Designing a nanobody against an AraC-type sugar-binding domain

A phenylalanine on one of the target's strands offers its ring to a binder, with other aromatic side chains and a pair of aspartates nearby. The target is an AraC-type arabinose-binding/dimerisation domain-containing protein from the Patescibacteria group.

Target sequence: MKIDKTKHFDQDGFSGDFYVSNEDKKGFNALRVSVHGKHPRKKMIDTTRVYFVIDGEGTFTLNETKHNAKKNDLFVVEPGNEYEYEGTMNLFEFNVSPNNSFKAELL

Starting nanobody: EVQLVESGGGLVQPGGSLRLSCAASGFDDFFNAIIGWVRRAPGKGEELVARIIVFENATYYADSVKGRFTISADISKNTAYLQMNSLRVEDTAVYYCARIPSPRSRRREKTIWGQGTLVTVSS

Predicted complex (target, then binder):
């Protein structure tokens, strides 16, 4: 199945397109994210969140550990873990949520 | 013009449950909305009880309600919900639904409030 239409979000310096959205109820989503600045800290509740760095550079902080982020890096945030990131990057984001909740807690 | 209409308030005994609804109309983009529930009790200030960033289902809860209240949204109905379980007398308040401006927005948007719905928790 090829996805030809996306659903856009835009929050000034944090924008992107869902290829598979939460409303498609597939147990996962898939989106491209463009960030310029800081993404707020979140805790994953029942969703595994995967980020792949398409290009650009920045940092990901996973729990208490800060990592440099560059092209081709991949970060996984499993339920119960916290993360934040910042930089000027294009990311592929993939979430696995078998119950379709896609829950995260803002901290 | 954006309007928010709350419903679902009422009288309930301690330990009971209520579900509040916040129906939004006139939204250009509910998908990108940030929706909150704020309560005001007599003699007390306002308390942000819960907030949701709709498109990503990112939620916040006040410590006073965490584990008992759940905020959710149904994009197809332009409606947010607050499920309130294990209600206590201290939860008695008028509950307002609000559209909270994005902190990153360049447009200087103001919070849009509903009219409120009364929740009374009493024996």
């Amino acid at each position: 199945m090829k996805i030809d239409k996306t659903k856009h979000f835009d929050q000034d310096g944090f924008s992107g397109d869902f290829y598979v959205s939460n409303e498609d109820k597939k147990g996962f989503n898939a989106l491209r994210v463009s960030v310029h600045g800081k993404h707020p800290r979140k805790k994953m509740i029942d969703t595994t969140r995967v980020y792949f760095v398409i290009d650009g550079e920045g940092t990901f902080t996973l729990n208490e550990t800060k990592h440099n982020a560059k092209k081709n890096d991949l970060f996984v945030v499993e339920p119960g873990n916290e993360y934040e990131y910042e930089g000027t990057m294009n990311l592929f984001e993939f979430n696995v949520s078998p119950n379709n909740s896609f829950k995260a807690e803002l901290l | 013009e954006v309007q928010l209409v709350e419903s679902g308030g009422g009288l309930v005994q301690p330990g009971g449950s209520l579900r509040l609804s916040c129906a939004a109309s006139g939204f250009d983009d509910f998908f990108n909305a940030i929706i909150g529930w704020v309560r005001r009790a007599p003699g007390k200030g306002e308390e942000l009880v819960a907030r949701i960033i709709v498109f990503e289902n990112a939620t916040y809860y006040a410590d006073s309600v965490k584990g008992r209240f759940t905020i959710s949204a149904d994009i197809s109905k332009n409606t947010a919900y607050l499920q309130m379980n294990s209600l206590r007398v201290e939860d008695t308040a008028v509950y307002y639904c609000a559209r909270i401006p994005s902190p990153r927005s360049r447009r200087r948007e103001k919070t849009i409030w509903g009219q409120g719905t009364l929740v009374t928790v009493s024996s």

All structures and shifts in binding described here are computed, and none is measured. Numbering runs sequentially along each chain, with no antibody scheme.

At the start, binder Phe31 and Asn32 in CDR1 and Phe55 in CDR2 gather around that ring, target Phe9. CDR2 also pairs its backbone with the target strand from Ala104 to Leu106. Every change is made to the binder, beginning from the best version so far, called the working design.

What comes of Ile34Asn, at a CDR1 position with no steady contact, and Thr59Asn, where the CDR2 backbone hydrogen-bonds to target Ala104 and Leu106? Predicted affinity rises, and this becomes the working design. Asn59 keeps those bonds and Asn34 only grazes target Gln11, so the contacts do not explain the gain.

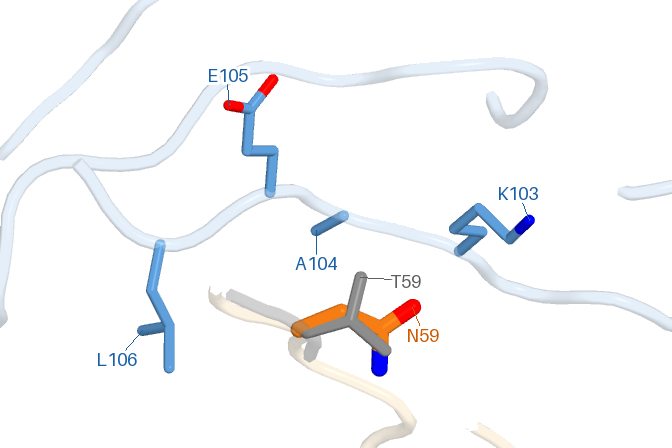
Thr59Asn is shown beside target Lys103 to Leu106, with the old side chain gray, the new one orange and target residues blue. Only one of the repeated predictions is pictured each time, with dashes for its possible hydrogen bonds; the text goes by what most predictions agree on, which may be fewer bonds.

Binder Phe31 lies against target Lys7, Phe9 and Phe18, while in CDR3, Ser102 hydrogen-bonds to target Gln11 and Arg104 rests on target Phe14. What do Phe31Met, Ser102Ala and Arg104Met do? The design ranks about the same and is not kept. Met31 loses target Phe18 and Ala102 loses the hydrogen bond, but Met104 spreads over target Phe14, His39 and Pro40, and binder Asn34 now bonds to Gln11. Gains and losses may cancel.

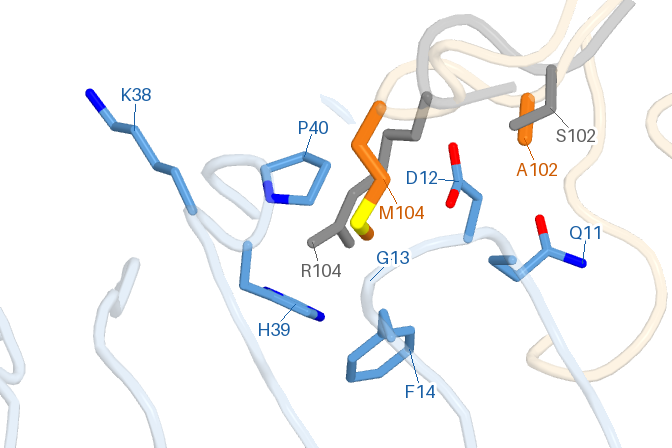
Arg104Met and Ser102Ala appear with target Gln11, Phe14, His39 and Pro40.

How does the binder take Ala58Val, where alanine touches target Leu106, with Arg106Lys, where the CDR3 backbone bonds to target Asp12? It is far less likely to bind, by the model, and both changes are dropped. The binder cannot be placed reliably. Branched valine may crowd the paired strands, though neither change is tested alone.

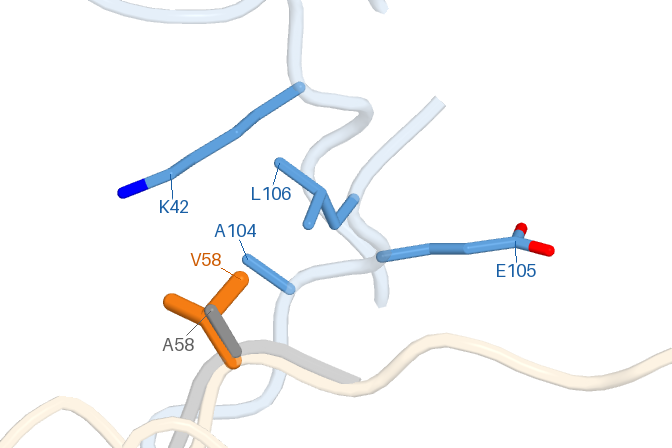
Ala58Val is shown with target Lys42 and Ala104 to Leu106.

What about Phe31Gln, Asn57Val and Ala58Gly, which replace the ring on target Phe9 and Phe18, an asparagine bonded to the backbone of target Ser101 and Ala104, and the methyl against target Leu106? Predicted affinity falls sharply, so the working design stands. No dependable arrangement emerges; lost nonpolar contact, lost hydrogen bonding and a looser CDR2 could each contribute.

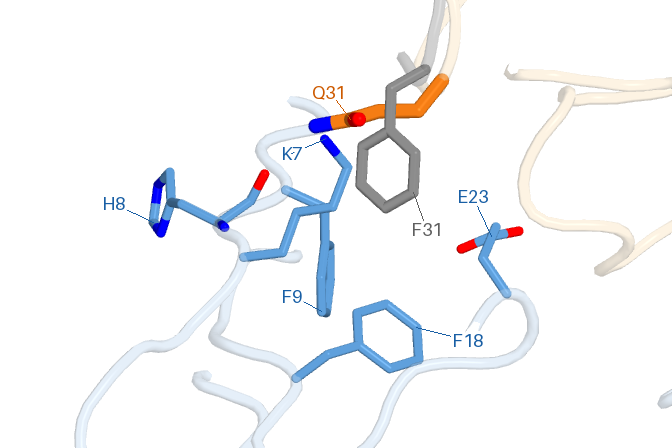
Phe31Gln is laid onto the earlier pose, near target Lys7, Phe9 and Phe18.

Binder Glu56 forms a salt bridge with target Lys42, Asn59 pairs with the target strand, and Ser102 bonds to target Gln11. How do the aromatic replacements Glu56Phe, Asn59Tyr and Ser102Tyr fare? The design ranks worse and is set aside. Both tyrosines keep hydrogen bonds to the same partners and add packing, while Phe56 meets target Phe14 and binder Tyr60 leaves target Leu106. The missing salt bridge is a plausible cost.

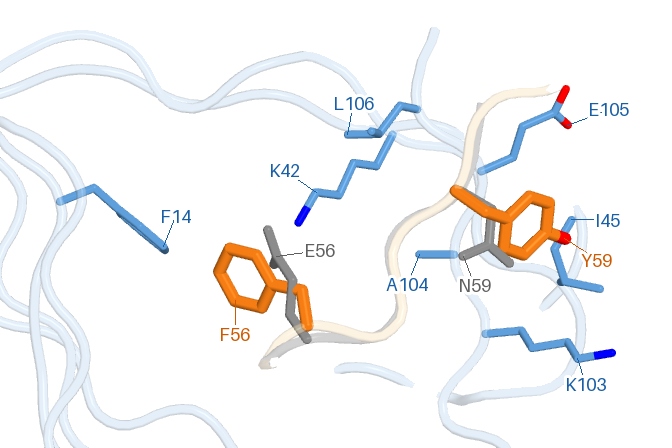
Asn59Tyr and Glu56Phe appear with target Phe14, Lys42 and Lys103 to Leu106.

What if Phe31Met, at the target's aromatic patch, comes with Asn32Gly, replacing a residue that touches target Phe9 and hydrogen-bonds to Asp10 and Gln11? Predicted affinity falls steeply, and the pair is discarded. The model finds no convincing placement. Since Met31 is tolerated in an earlier design, suspicion falls on glycine, which has no side chain to bond to the target backbone.

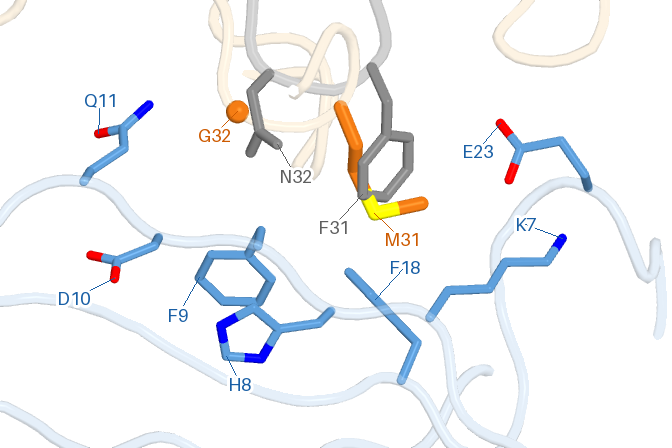
Phe31Met and Asn32Gly are shown along target Lys7 to Gln11 and Phe18.

What follows from shortening the partners of target Lys42 and Gln11, through Glu56Asp and Ser102Gly? The design ranks better, and both changes carry forward. Asp56 keeps the salt bridge, and Gly102 has no lasting contact. Binder Asn32 and Phe55 gain packing with target Asp10 and Phe14 respectively, while Ala58 and Tyr60 lose target Leu106. A shorter acid or a more flexible CDR3 may let the binder settle toward the aromatic patch.

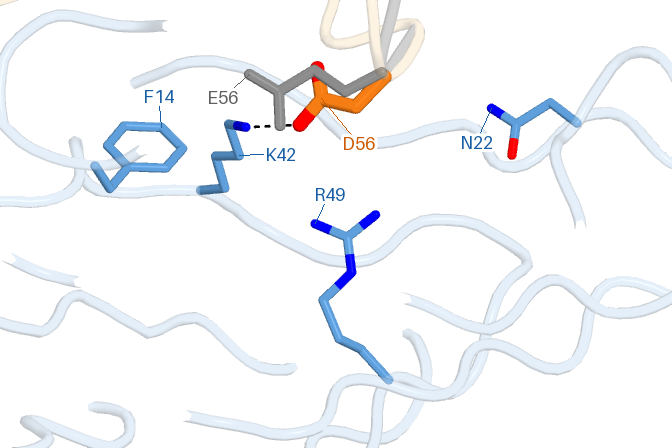
Glu56Asp appears among target Phe14, Asn22, Lys42 and Arg49.

Do Val54Ile in CDR2 and Pro103Arg in CDR3 matter, when neither old residue steadily touches the target? Predicted affinity holds about level, and neither is adopted. Ile54 stays out of contact, and Arg103 bonds to target Asp12 only through its backbone, apparently leaving its charge unused.

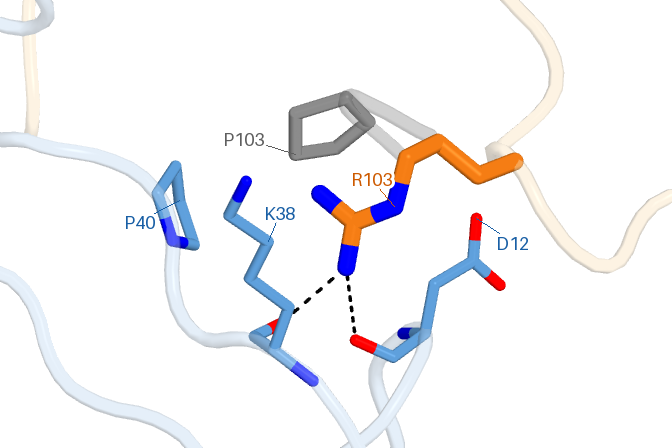
Pro103Arg is shown near target Asp12, Lys38 and Pro40, with the old binder laid onto the new pose.

Binder Phe55 nestles among target Phe9, Gln11, Phe14 and Phe18, Asn57 bonds to the target backbone, and Arg104 lies against the like-charged target Lys38. Where do Phe55Leu, Asn57Tyr and Arg104Trp lead? This design ranks far worse and is dropped. Leu55 loses target Phe14 and Phe18, Tyr57 turns to target Asn22 and Glu23, and Trp104 covers target Gln11, Phe14, His39 and Pro40. The new surface seemingly cannot replace the aromatic packing and hydrogen bonds of CDR2.

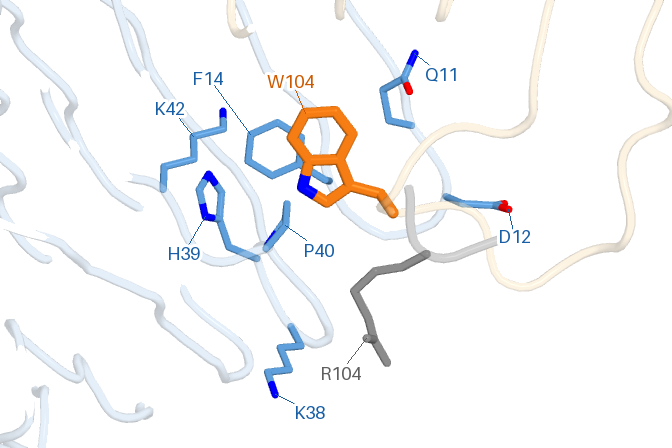
Arg104Trp appears near target Gln11, Phe14, His39 and Pro40, with the old binder laid onto the new pose.

What happens when Asn59Thr restores threonine opposite target Ala104 and Leu106, and Pro103Arg replaces the uninvolved proline? The ranking hardly moves, and the working design stays. Thr59 keeps the backbone bonds, which probably depend little on its side chain, although binder Asn57 loses its bond to target Ala104. Arg103 merely brushes target Asp12.

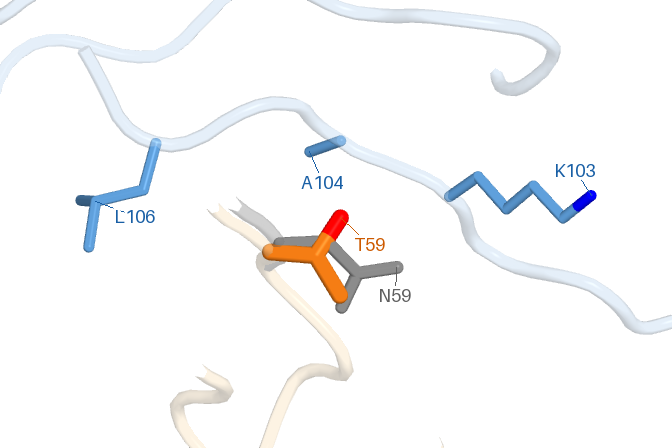
Asn59Thr is shown beside target Lys103, Ala104 and Leu106.

How about Phe31Leu, at the ring on target Lys7, Phe9 and Phe18, with Ser105Lys, where the CDR3 backbone bonds to target Asp12? By the model, the result is less likely to bind, and it is not kept. Leu31 reaches only target Lys7, and Lys105 has no stable partner. These losses appear to outweigh a new salt bridge from binder Asp56 to target Arg49.

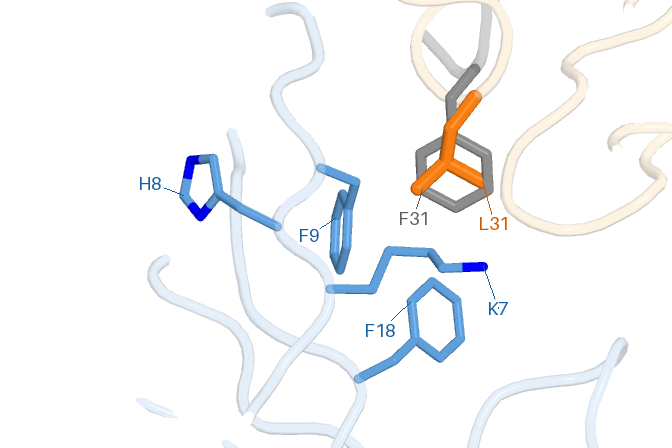
Phe31Leu appears with target Lys7, His8, Phe9 and Phe18.

Does Asn59Thr, on the paired strand, behave differently alongside Pro103Arg and Thr111Pro, both at CDR3 positions without steady contact? Predicted affinity is essentially unchanged, so nothing carries forward. Thr59 holds the strand, binder Asn57 again loses target Ala104, and the Arg103 backbone bonds to target Asp12. Pro111 stays off the interface, which may be why it is tolerated.

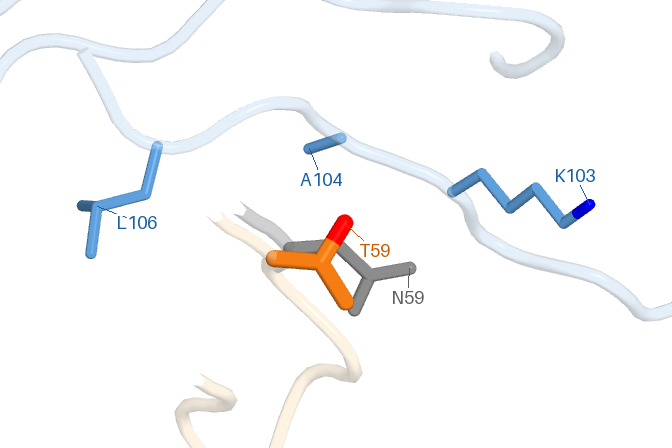
Target Lys103, Ala104 and Leu106 are drawn around Asn59Thr.

What is the effect of Phe31Asp and Asn32His, which replace the CDR1 residues lying along target Lys7, Phe9, Asp10 and Gln11? The design ranks far worse and is abandoned. Its placement is too uncertain to read contacts from. A carboxylate probably suits the aromatic patch poorly, and histidine may not reproduce the hydrogen bonding of asparagine.

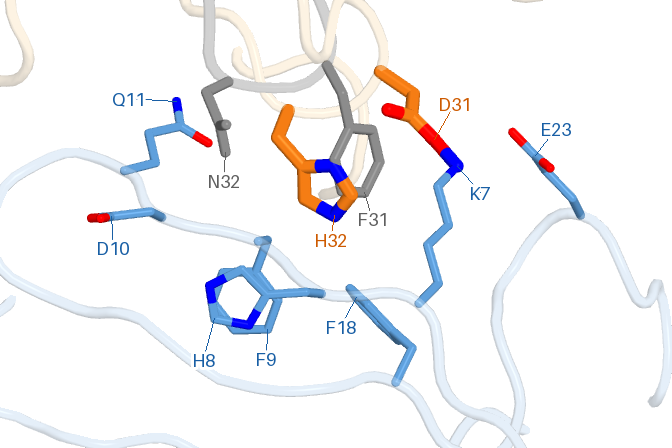
Asn32His and Phe31Asp are shown along target Lys7 to Gln11 and Phe18.

What do Asn34Ile, Ile100Arg and Pro103Arg bring, given that none of the old residues holds the target steadily? The binder is more likely to bind, by the model, and all three enter the working design. Arg103 now lies along target Asp10 and Gln11 and forms a salt bridge with Asp10, while binder Gly102 pairs its backbone with target Asp12. Ile34 only skims target Gln11, and Arg100 has no steady partner. Because Arg103 brings no gain in earlier designs, its companions here may help position the loop.

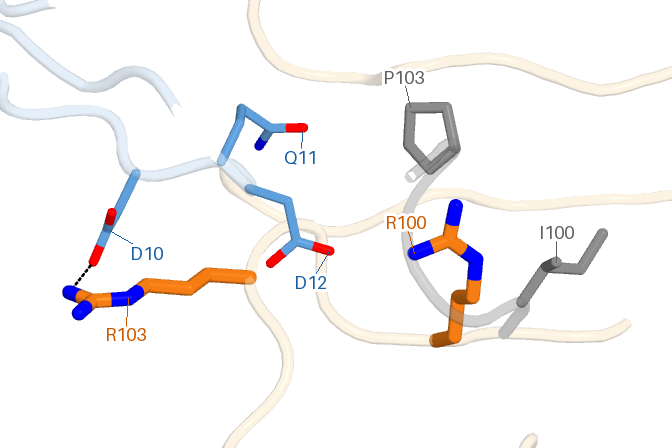
Pro103Arg and Ile100Arg appear with target Asp10, Gln11 and Asp12, with the old binder laid onto the new pose.

How do Asn32Arg and Asp56Tyr fare in place of the asparagine bonded to target Asp10 and Gln11 and the acid paired with target Lys42? Predicted affinity falls a long way, and the working design is retained. The model settles on no trustworthy complex. Both changes put bulk where a short polar residue has a specific partner, so either could be responsible.

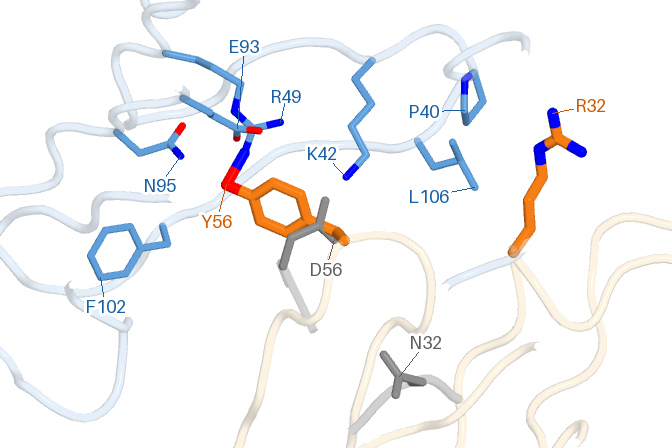
Asp56Tyr and Asn32Arg are shown with target residues including Pro40, Lys42 and Arg49.

Binder Arg51 in CDR2 lightly touches target Leu106, and the backbone of Arg104 bonds to target Asp12. What results from Arg51Met and Arg104Asn? The design ranks worse and is left behind. Met51 keeps the light touch, but Asn104 loses contact. Binder Gly102 also lets go of target Asp12, and Asn32 and Phe55 lose some packing, suggesting a disturbance that spreads across the loops.

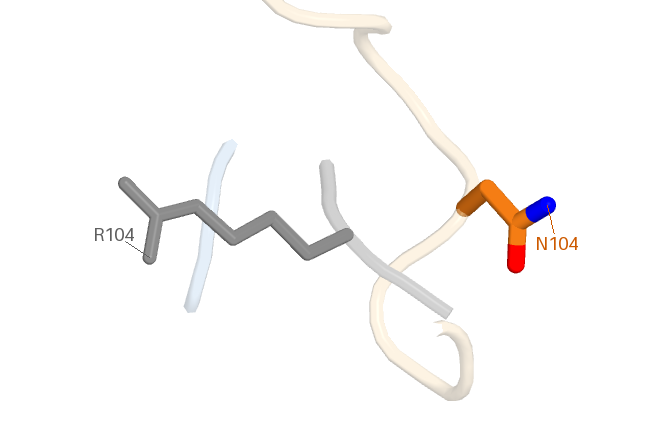
Arg104Asn is shown with the old binder laid onto the new pose and no target residue near enough to draw.

What do Asn59Thr, Gly102Thr and Arg103Pro do at positions that hold, respectively, the target's Ala104 strand, Asp12 and Asp10? Predicted affinity falls, and the changes are not taken up. Thr59 keeps its backbone bonds while binder Asn57 loses target Ala104. Thr102 has no steady contact, and Pro103 touches target Gln11 and Asp12 without a salt bridge. As Thr59 appears in designs that hold level, the CDR3 losses are the likelier cause.

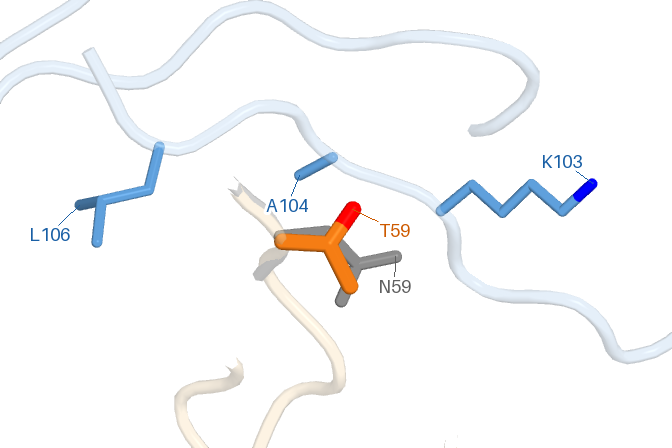
Asn59Thr appears opposite target Lys103, Ala104 and Leu106.

The best design overall is the one formed by Asn34Ile, Ile100Arg and Pro103Arg. With position 34 back to isoleucine, it differs from the start by Glu56Asp, Thr59Asn, Ile100Arg, Ser102Gly and Pro103Arg. It ranks far better than the start, and its predicted interface is moderately confident.

Final nanobody: EVQLVESGGGLVQPGGSLRLSCAASGFDDFFNAIIGWVRRAPGKGEELVARIIVFDNANYYADSVKGRFTISADISKNTAYLQMNSLRVEDTAVYYCARRPGRRSRRREKTIWGQGTLVTVSS

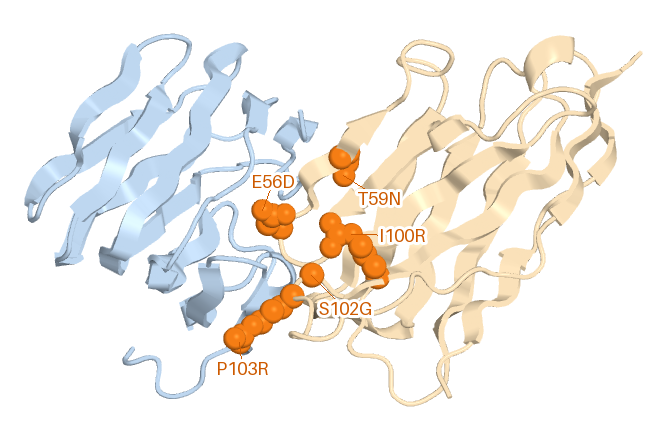
The whole final complex shows the target in pale blue and the binder in pale orange, with side chains that differ from the start as orange spheres.

The predictions favor a binder that covers target Phe9 and Phe18 with phenylalanines at positions 31 and 55, and that uses asparagines at 32 and 57 to hydrogen-bond to the target backbone. They favor an acid at 56 for target Lys42, a small alanine at 58, and backbone pairing from 59 to target Ala104 and Leu106, which several side chains can support. In CDR3 they favor glycine at 102 and arginine at 104 for backbone bonds to target Asp12, with arginine at 103 when it can reach target Asp10.

Designs rank worse when they put a polar residue or leucine at binder position 31, replace Asn32 or Asn57, shrink Phe55, or trade the acid at 56 for a ring. Each of those changes comes with others, so they are patterns to avoid, and their separate costs remain unknown.